The target is the putative hemolymph juvenile hormone binding protein from Phlebotomus.

Target sequence: MEKWKIFLFINLLTLSSALSPFKPCKYKDSDCVVNLFNTILSLFGNEDTEFRGLDPLLIENATLTTKYTPTVHFKLLLLNTKLHGLRTLRALKATEIQEDFAGKENEIVLNAPQVTLHGPYKMKGKFHLIPLTSSGMCNITMYNVELTVKYTLDKIILNGETFVKTSNTMVDIKPESMQTQLDNIFNANKEIDDAVHEYINENWRDVFKDMKPSITKTFSKITEDVFNAISTKIPLKFLLKE

Starting binder sequence: SKKEILKEFEDAASKADPKFKKLFKRLKKILLNHFAKHDDDDISDDDLVVAIIRLAYILAAMSLFDN

Computed backbone of the complex, before any changes:
């Protein structure tokens, strides 16, 4: 008799967990929000989900620049370049989402062991009157990267159903280390290209710092687009509850 | 001449931001190794020499206009 009650309880709990991947979070429950993000992230790149195209993520057109000056700067153009490893992101902590969350800022912290930007690139630079151009394949990998995402939530109505919309997104990117390879950099010979890559990779912190405002701007927009691509497919009632 | 090319390289290196010091050292090594393998004839037109001097000039110019 007790074994039958225990068996029924175990089966009901197991069935509920298996059948409810988008269990809504109570407001003010930050641990639930962390688990919700991790559930959604686990679906990235899965062929059987609408999230298969989120790892690798196609970046059709993006521009990363060094610190801007009127006479000296580089532009790195990403043209149909793929971002790998978003499915390895894990949410670590999140702010409490309030019942009156509309228009309020929230934050989530995530970590990934490795993310890689791989694909076609063009580089355009100007130093005084000297134009510099190069193109080829890039491989830019960040290791043990921490992402801090600040974002604002609002409500929208689509076809009579309430959804969440994300705006004012700001991503802070903190890699532990970084490796860069740009084929044909500066259109120089192999020995010179190897020397330039050694400089970039030994001094990646300074190079990253110089580009960080542009990296932040670009990936904040990409993050917001990803958030909204997901949240306009999942009604609010499946994400948050009283 | 090799001597004139090296002087031009060192002049660029002296004007460059210290953050490029290790890169200039490595470029100098490449240049000197190339000089050891080639005669003075038309060395100023050599593709590797031209590329190194162009890069040295760019790095020096970056240091002057980094505001």
């Amino acid at each position: 008799m007790e074994k039958w009650k225990i068996f029924l309880f175990i089966n009901l709990l197991t069935l509920s967990s298996a059948l409810s991947p988008f269990k809504p979070c109570k407001y003010k429950d930050s641990d639930c929000v962390v688990n919700l993000f991790n559930t959604i992230l686990s679906l990235f790149g899965n062929e059987d989900t609408e999230f298969r195209g989120l790892d690798p993520l196609l970046i059709e057109n993006a521009t990363l620049t060094t610190k801007y000056t009127p006479t000296v700067h580089f532009k790195l153009l990403l043209l149909n370049t793929k971002l790998h490893g978003l499915r390895t992101l894990r949410a670590l902590k999140a702010t409490e989402i309030q019942e009156d969350f509309a228009g309020k800022e929230n934050e989530i912290v995530l970590n990934a062991p490795q993310v890689t930007l791989h694909g076609p690139y063009k580089m355009k630079g100007k130093f005084h009157l000297i134009p510099l151009t190069s193109s080829g394949m890039c491989n830019i990998t960040m290791y043990n990267v921490e992402l801090t995402v600040k974002y604002t939530l609002d409500k929208i109505i689509l076809n009579g159903e309430t959804f969440v919309k994300t705006s004012n997104t700001m991503v802070d990117i903190k890699p532990e280390s970084m490796q860069t390879q740009l084929d044909n950099i500066f259109n120089a010979n192999k020995e010179i290209d190897d020397a330039v890559h050694e400089y970039i990779n030994e001094n990646w912190r300074d190079v990253f710092k110089d580009m960080k405002p542009s990296i932040t701007k670009t990936f904040s927009k990409i993050t917001e687009d990803v958030f909204n691509a997901i949240s306009t497919k999942i009604p609010l009632k499946f994400l948050l509850k009283e | 001449s090799k001597k004139e090319i090296l002087k031009e390289f060192e002049d660029a290196a002296s004007k460059a931001d210290p953050k490029f010091k290790k890169l200039f050292k490595r470029l100098k090594k490449i240049l000197l190794n190339h000089f050891a393998k080639h005669d003075d004839d038309d060395i100023s037109d050599d593709d590797l020499v031209v590329a190194i001097i162009r890069l040295a000039y760019i790095l020096a110019a970056m240091s002057l206009f980094d505001n």

All structures and binding outcomes here were computed rather than measured.

## Round 1: positions 51 and 65

The first replacements, A51->E and F65->A, were in the binder's third helix. A51 had grazed target I192, and F65 had rested against target H128. All told, the variant was predicted to bind much more strongly, and it became the parent sequence. E51 reached lightly toward target F186, N187 and I192, while A65 lay against target V72. Longer reach at 51 or less bulk at 65 may have improved the fit.

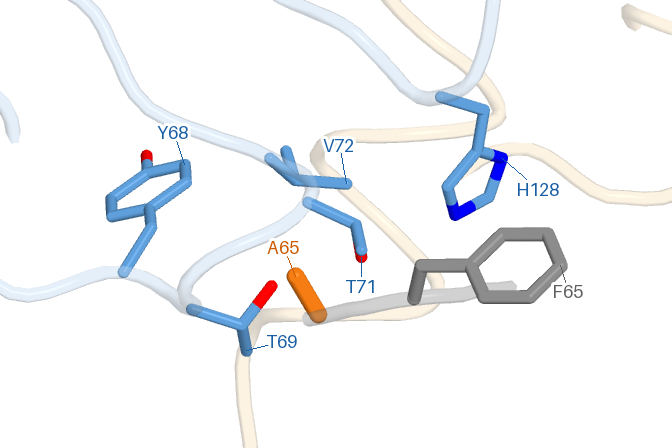
F65->A near target V72 and H128, with the old side chain gray, the new one orange and target residues blue. These views use one predicted model apiece and draw its polar contacts as dashes; the text goes by what most predictions agree on, which may be fewer bonds.

## Round 2: positions 19 and 52

K19->L changed a second-helix lysine that had brushed target Y199 and D206, and I52->V shortened a third-helix side chain lying against target I192. With these replacements, the modelled binder held the target far less firmly, so both were dropped. No reliable complex emerged. Losing a positive charge near the acidic D206, or some nonpolar contact with I192, could have been responsible.

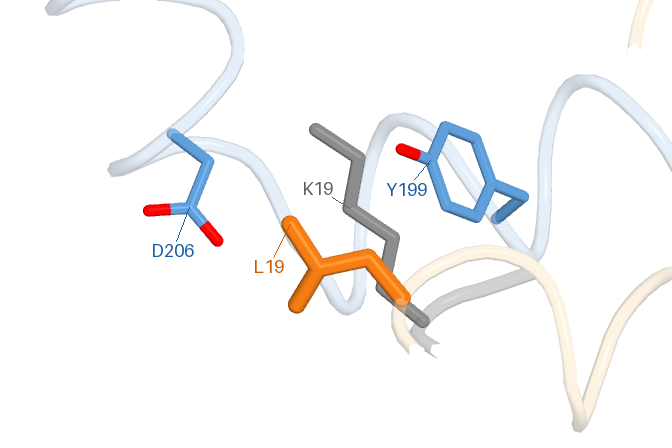
K19->L beside target Y199 and D206.

## Round 3: positions 30 and 61

I30->W and A61->I enlarged two binder residues. I30, in the second helix, had touched target E191, and A61 had sat against target F127 and H128. Predicted affinity fell sharply, and the parent sequence stayed. The variant's placement was too uncertain to show contacts, but either larger side chain might have crowded a close-fitting surface.

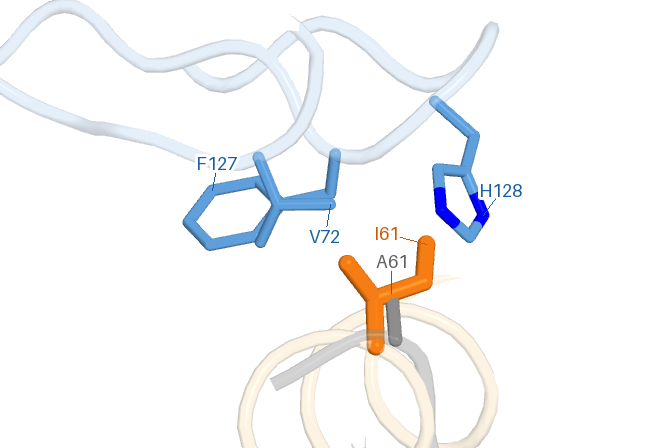
A61->I laid onto the parent's pose, near target V72, F127 and H128.

## Round 4: positions 23, 54 and 55

This round combined L23->M, R54->I and L55->K. Binder L23 had contacted target A195 and Y199, and L55 had met target F186. R54 had lain along target I130 and hydrogen-bonded to the backbone of P131. Overall, the variant was predicted to bind far more weakly and was discarded. It had no dependable binding arrangement. Plausibly, lysine put a charge into a nonpolar contact, though the other replacements may also have hurt.

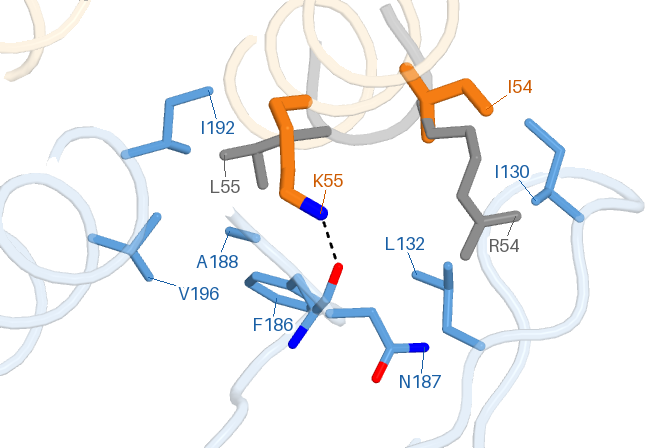
L55->K and R54->I near target I130, L132, F186 and V196.

## Round 5: positions 30 and 57

I30->Q made the binder residue beside target E191 polar, while Y57->F removed the hydroxyl from a ring resting on target I130. With this pair, the binder was expected to hold the target much less firmly, and neither was kept. The complex could not be modelled with confidence. Position 30 may prefer a compact nonpolar side chain; the earlier contacts revealed no role for the tyrosine hydroxyl.

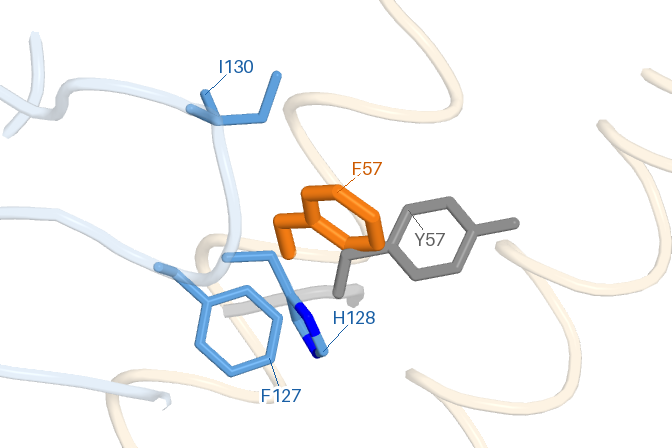
Y57->F near target F127, H128 and I130.

## Round 6: positions 58 and 62

I58->F and M62->A changed residues a turn apart in the binder's third helix. I58 had touched target F127 and I130, and M62 had touched target Y68 and F127. Computed affinity was greatly reduced, leaving the parent sequence in place. No trustworthy pose was found. A rigid ring at 58 may have fitted poorly, or alanine at 62 may have left F127 partly uncovered.

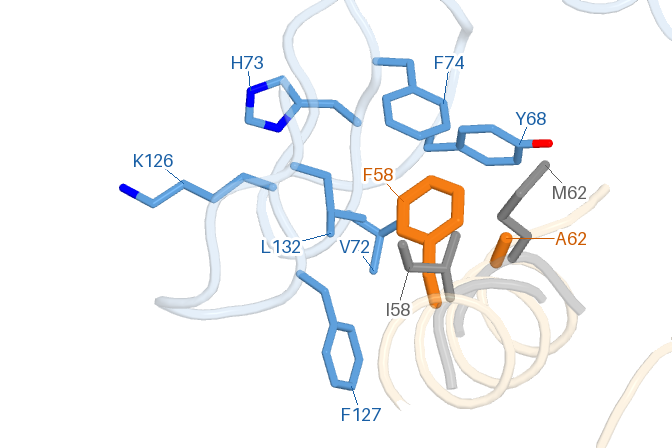
I58->F and M62->A near target Y68, F127 and L132.

## Round 7: positions 22 and 30

The next replacements were K22->S and I30->D. Binder K22 had formed a salt bridge with target E202, and I30 had leaned on target E191. Taken together, they gave far weaker predicted binding and were set aside. The binder's position was again unresolved. Serine could not preserve the salt bridge, and aspartate would face another negative charge, so both probably suited this acidic helix poorly.

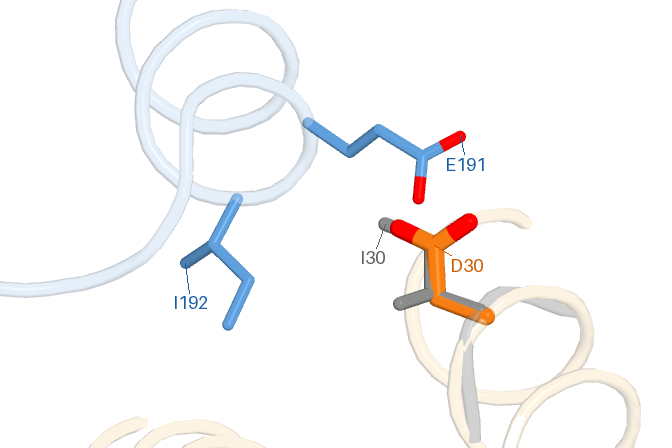
I30->D laid onto the parent's pose, beside target E191 and I192.

## Round 8: positions 51 and 65

E51->A restored the starting alanine where glutamate had skimmed target F186, N187 and I192. It came with A65->D, at the binder's contact with target V72. With both, the modelled binder held the target far less firmly, and the parent sequence was retained. A51 only grazed target A188 and I192, while D65 touched target T69 and hydrogen-bonded to T71. That new bond apparently did not offset losing the glutamate, placing a charge near the nonpolar V72, or both.

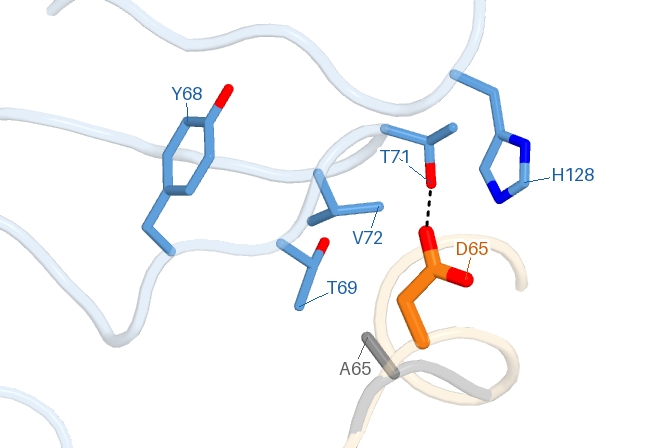
A65->D near target T69, T71 and V72.

## Round 9: positions 26 and 54

R26->K and R54->K both preserved positive charge. Binder R26 had lain against target D194, A195 and E198, forming a salt bridge with E198. R54 had touched target I130 and bonded to the P131 backbone. Predicted affinity was reduced, and the pair was dropped. K26 kept the salt bridge but left D194; K54 kept I130 but lost the hydrogen bond. Lysine may have fitted one site less well, though neither lost contact was established as the cause.

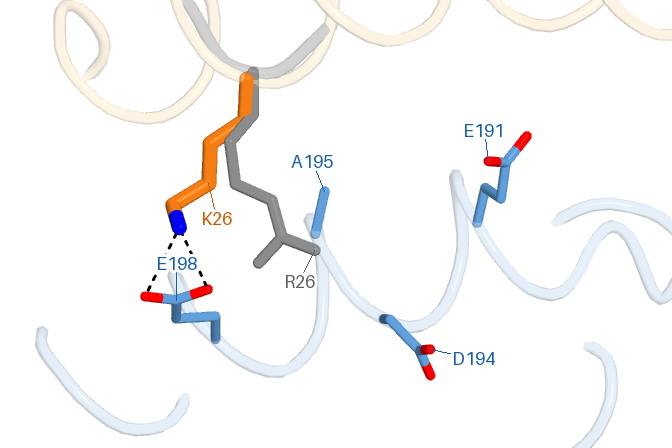
R26->K near target D194, A195 and E198.

## Round 10: positions 47 and 48

D47->P and L48->V lay early in the binder's third helix. D47 had made no lasting target contact, and L48 had just reached target N189 and I192. All told, the variant was predicted to bind more strongly, and it became the parent sequence. The contacts were essentially unchanged and did not explain the gain. Proline often suits a helix's first turn and might have steadied it.

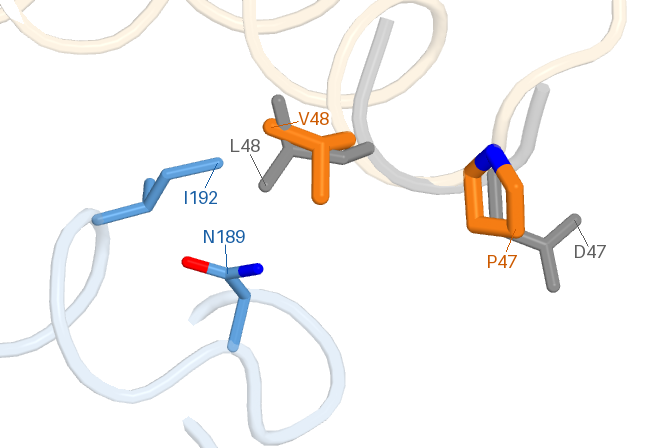
L48->V and D47->P near target N189 and I192.

## Round 11: positions 26 and 62

R26->K returned, now with M62->I. Binder R26 had touched target D194 and A195 and paired with E198, while M62 had contacted target Y68 and F127. With these replacements, the binder was predicted to hold the target about as firmly, so the parent sequence stayed. K26 retained the salt bridge, I62 kept methionine's partners, and binder K19 gained a salt bridge with target D206. Similar chemistry seemed sufficient at both sites, pointing suspicion for round 9 toward R54->K.

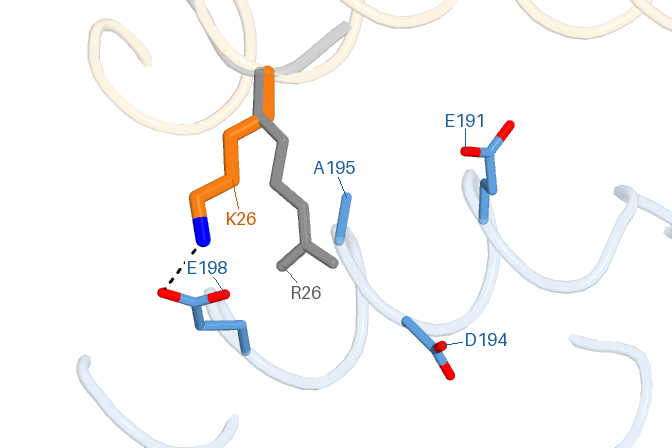
R26->K beside target E191, D194, A195 and E198.

## Round 12: positions 26 and 52

Here R26->K, at the salt bridge with target E198, accompanied I52->T, at the contact with target I192. Expected affinity was essentially unchanged, and neither was carried forward. K26 still paired with E198, but T52 only brushed I192. Binder K19 again paired with target D206, and V48 settled against target N189, perhaps compensating. Tolerance of threonine suggested that shortening residue 52 was not the whole story in round 2.

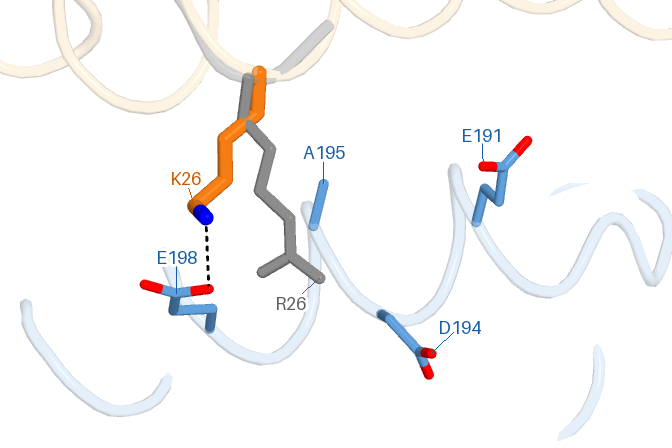
R26->K with target A195 and E198 nearby.

## Round 13: positions 39, 54 and 62

This round joined D39->P, R54->Q and M62->I. D39, in a binder loop, had no persistent target contact. R54 had bonded to the target's P131 backbone, and M62 had touched target Y68 and F127. In sum, the variant was predicted to bind more strongly, and it became the parent sequence.

P39 remained out of contact, Q54 kept the hydrogen bond and lay against target I130, and I62 kept F127 but left Y68. Binder V48 now met target A188 and N189, and E51 hydrogen-bonded to the target's N187 backbone. The helix may have seated more closely. Since M62->I had brought no evident gain in round 11, glutamine or proline seemed the likelier contributor.

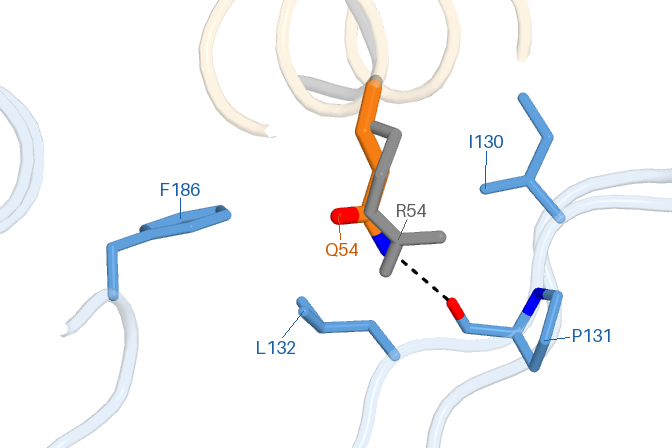
R54->Q near target I130, P131, L132 and F186.

## Round 14: positions 52 and 54

I52->M altered the binder's contact with target I192, and Q54->E charged the residue that had touched target I130 and bonded to the P131 backbone. With both, the modelled binder held the target about as firmly, and the parent sequence stayed. M52 and E54 kept their nonpolar contacts, but the P131 bond disappeared, so it was apparently dispensable here. Binder E51 gained a hydrogen bond to the target's N189 backbone, while K22 lost a salt bridge with target E198 and D66 approached the like-charged target D210. These shifts may have balanced out.

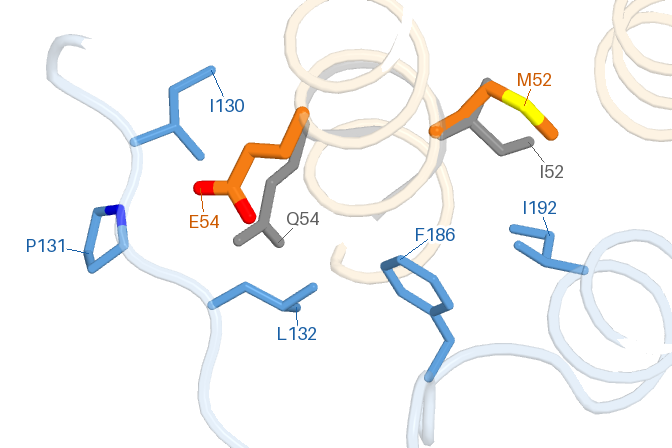
Q54->E and I52->M near target I130, P131 and I192.

## Round 15: positions 51, 55 and 65

The replacements were E51->F, L55->M and A65->F. Binder E51 had lain against target F186 and A188 and hydrogen-bonded to the backbones of N187 and A188. L55 had contacted target F186 and V196, and A65 had touched target V72. Predicted affinity dropped steeply, and all were rejected. No credible complex formed in the model. Phenylalanine could not make glutamate's hydrogen bonds, and renewed bulk at 65 may have undone part of round 1.

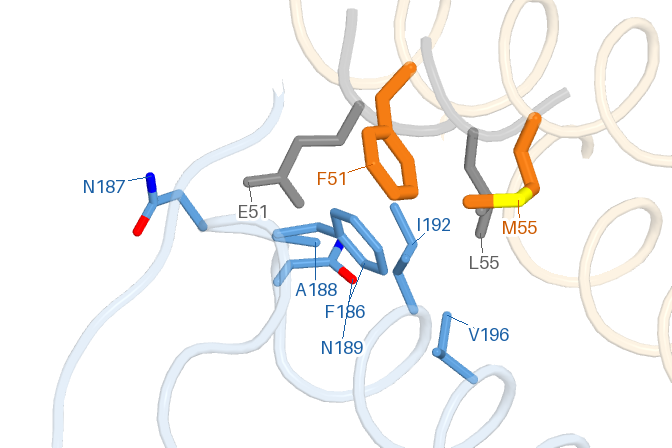
E51->F and L55->M near target F186, N187, A188 and V196.

## What the predictions favor

The best design came from round 13, with a confidently modelled interface and far stronger predicted binding than the start. It carried D39->P, D47->P, L48->V, A51->E, R54->Q, M62->I and F65->A.

Final binder sequence: SKKEILKEFEDAASKADPKFKKLFKRLKKILLNHFAKHPDDDISDDPVVVEIIQLAYILAAISLADN

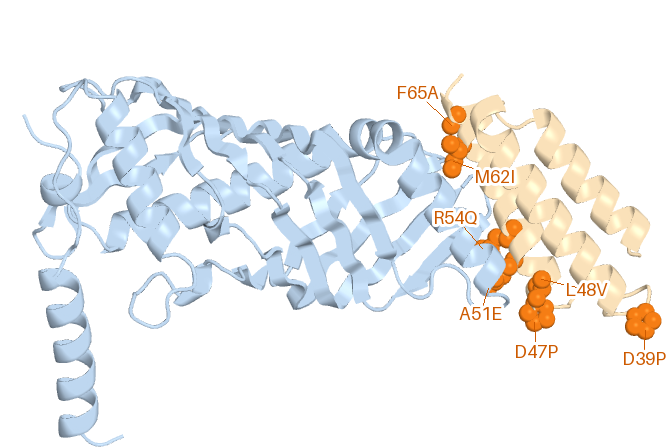
The final complex, with the target pale blue, the binder pale orange and side chains that differ from the start as orange spheres.

Along the binder's second helix, the predictions favored positive residues at 22 and 26 facing target E198 and E202, with either arginine or lysine at 26. Nonpolar F20, L23 and I30 covered target Y199, A195, E191 and I192.

Along the third helix, they favored glutamate at 51 to bond with the target's loop backbone, valine at 48 beside it, and L55 against target F186 and V196. Y57, I58 and I62 covered the nonpolar patch around target F127 and I130, with small alanines at 61 and 65. Position 52 tolerated isoleucine, methionine or threonine, and 54 suited glutamine or glutamate. Prolines at 39 and 47 accompanied gains without steady target contact.

The predictions argued against added bulk at 30, 58, 61 or 65, polar residues at 30, charge at 55 or 65, lysine at 54, and removing E51 or the lysines at 19 and 22. Because every round combined replacements, each single-position preference remained an inference.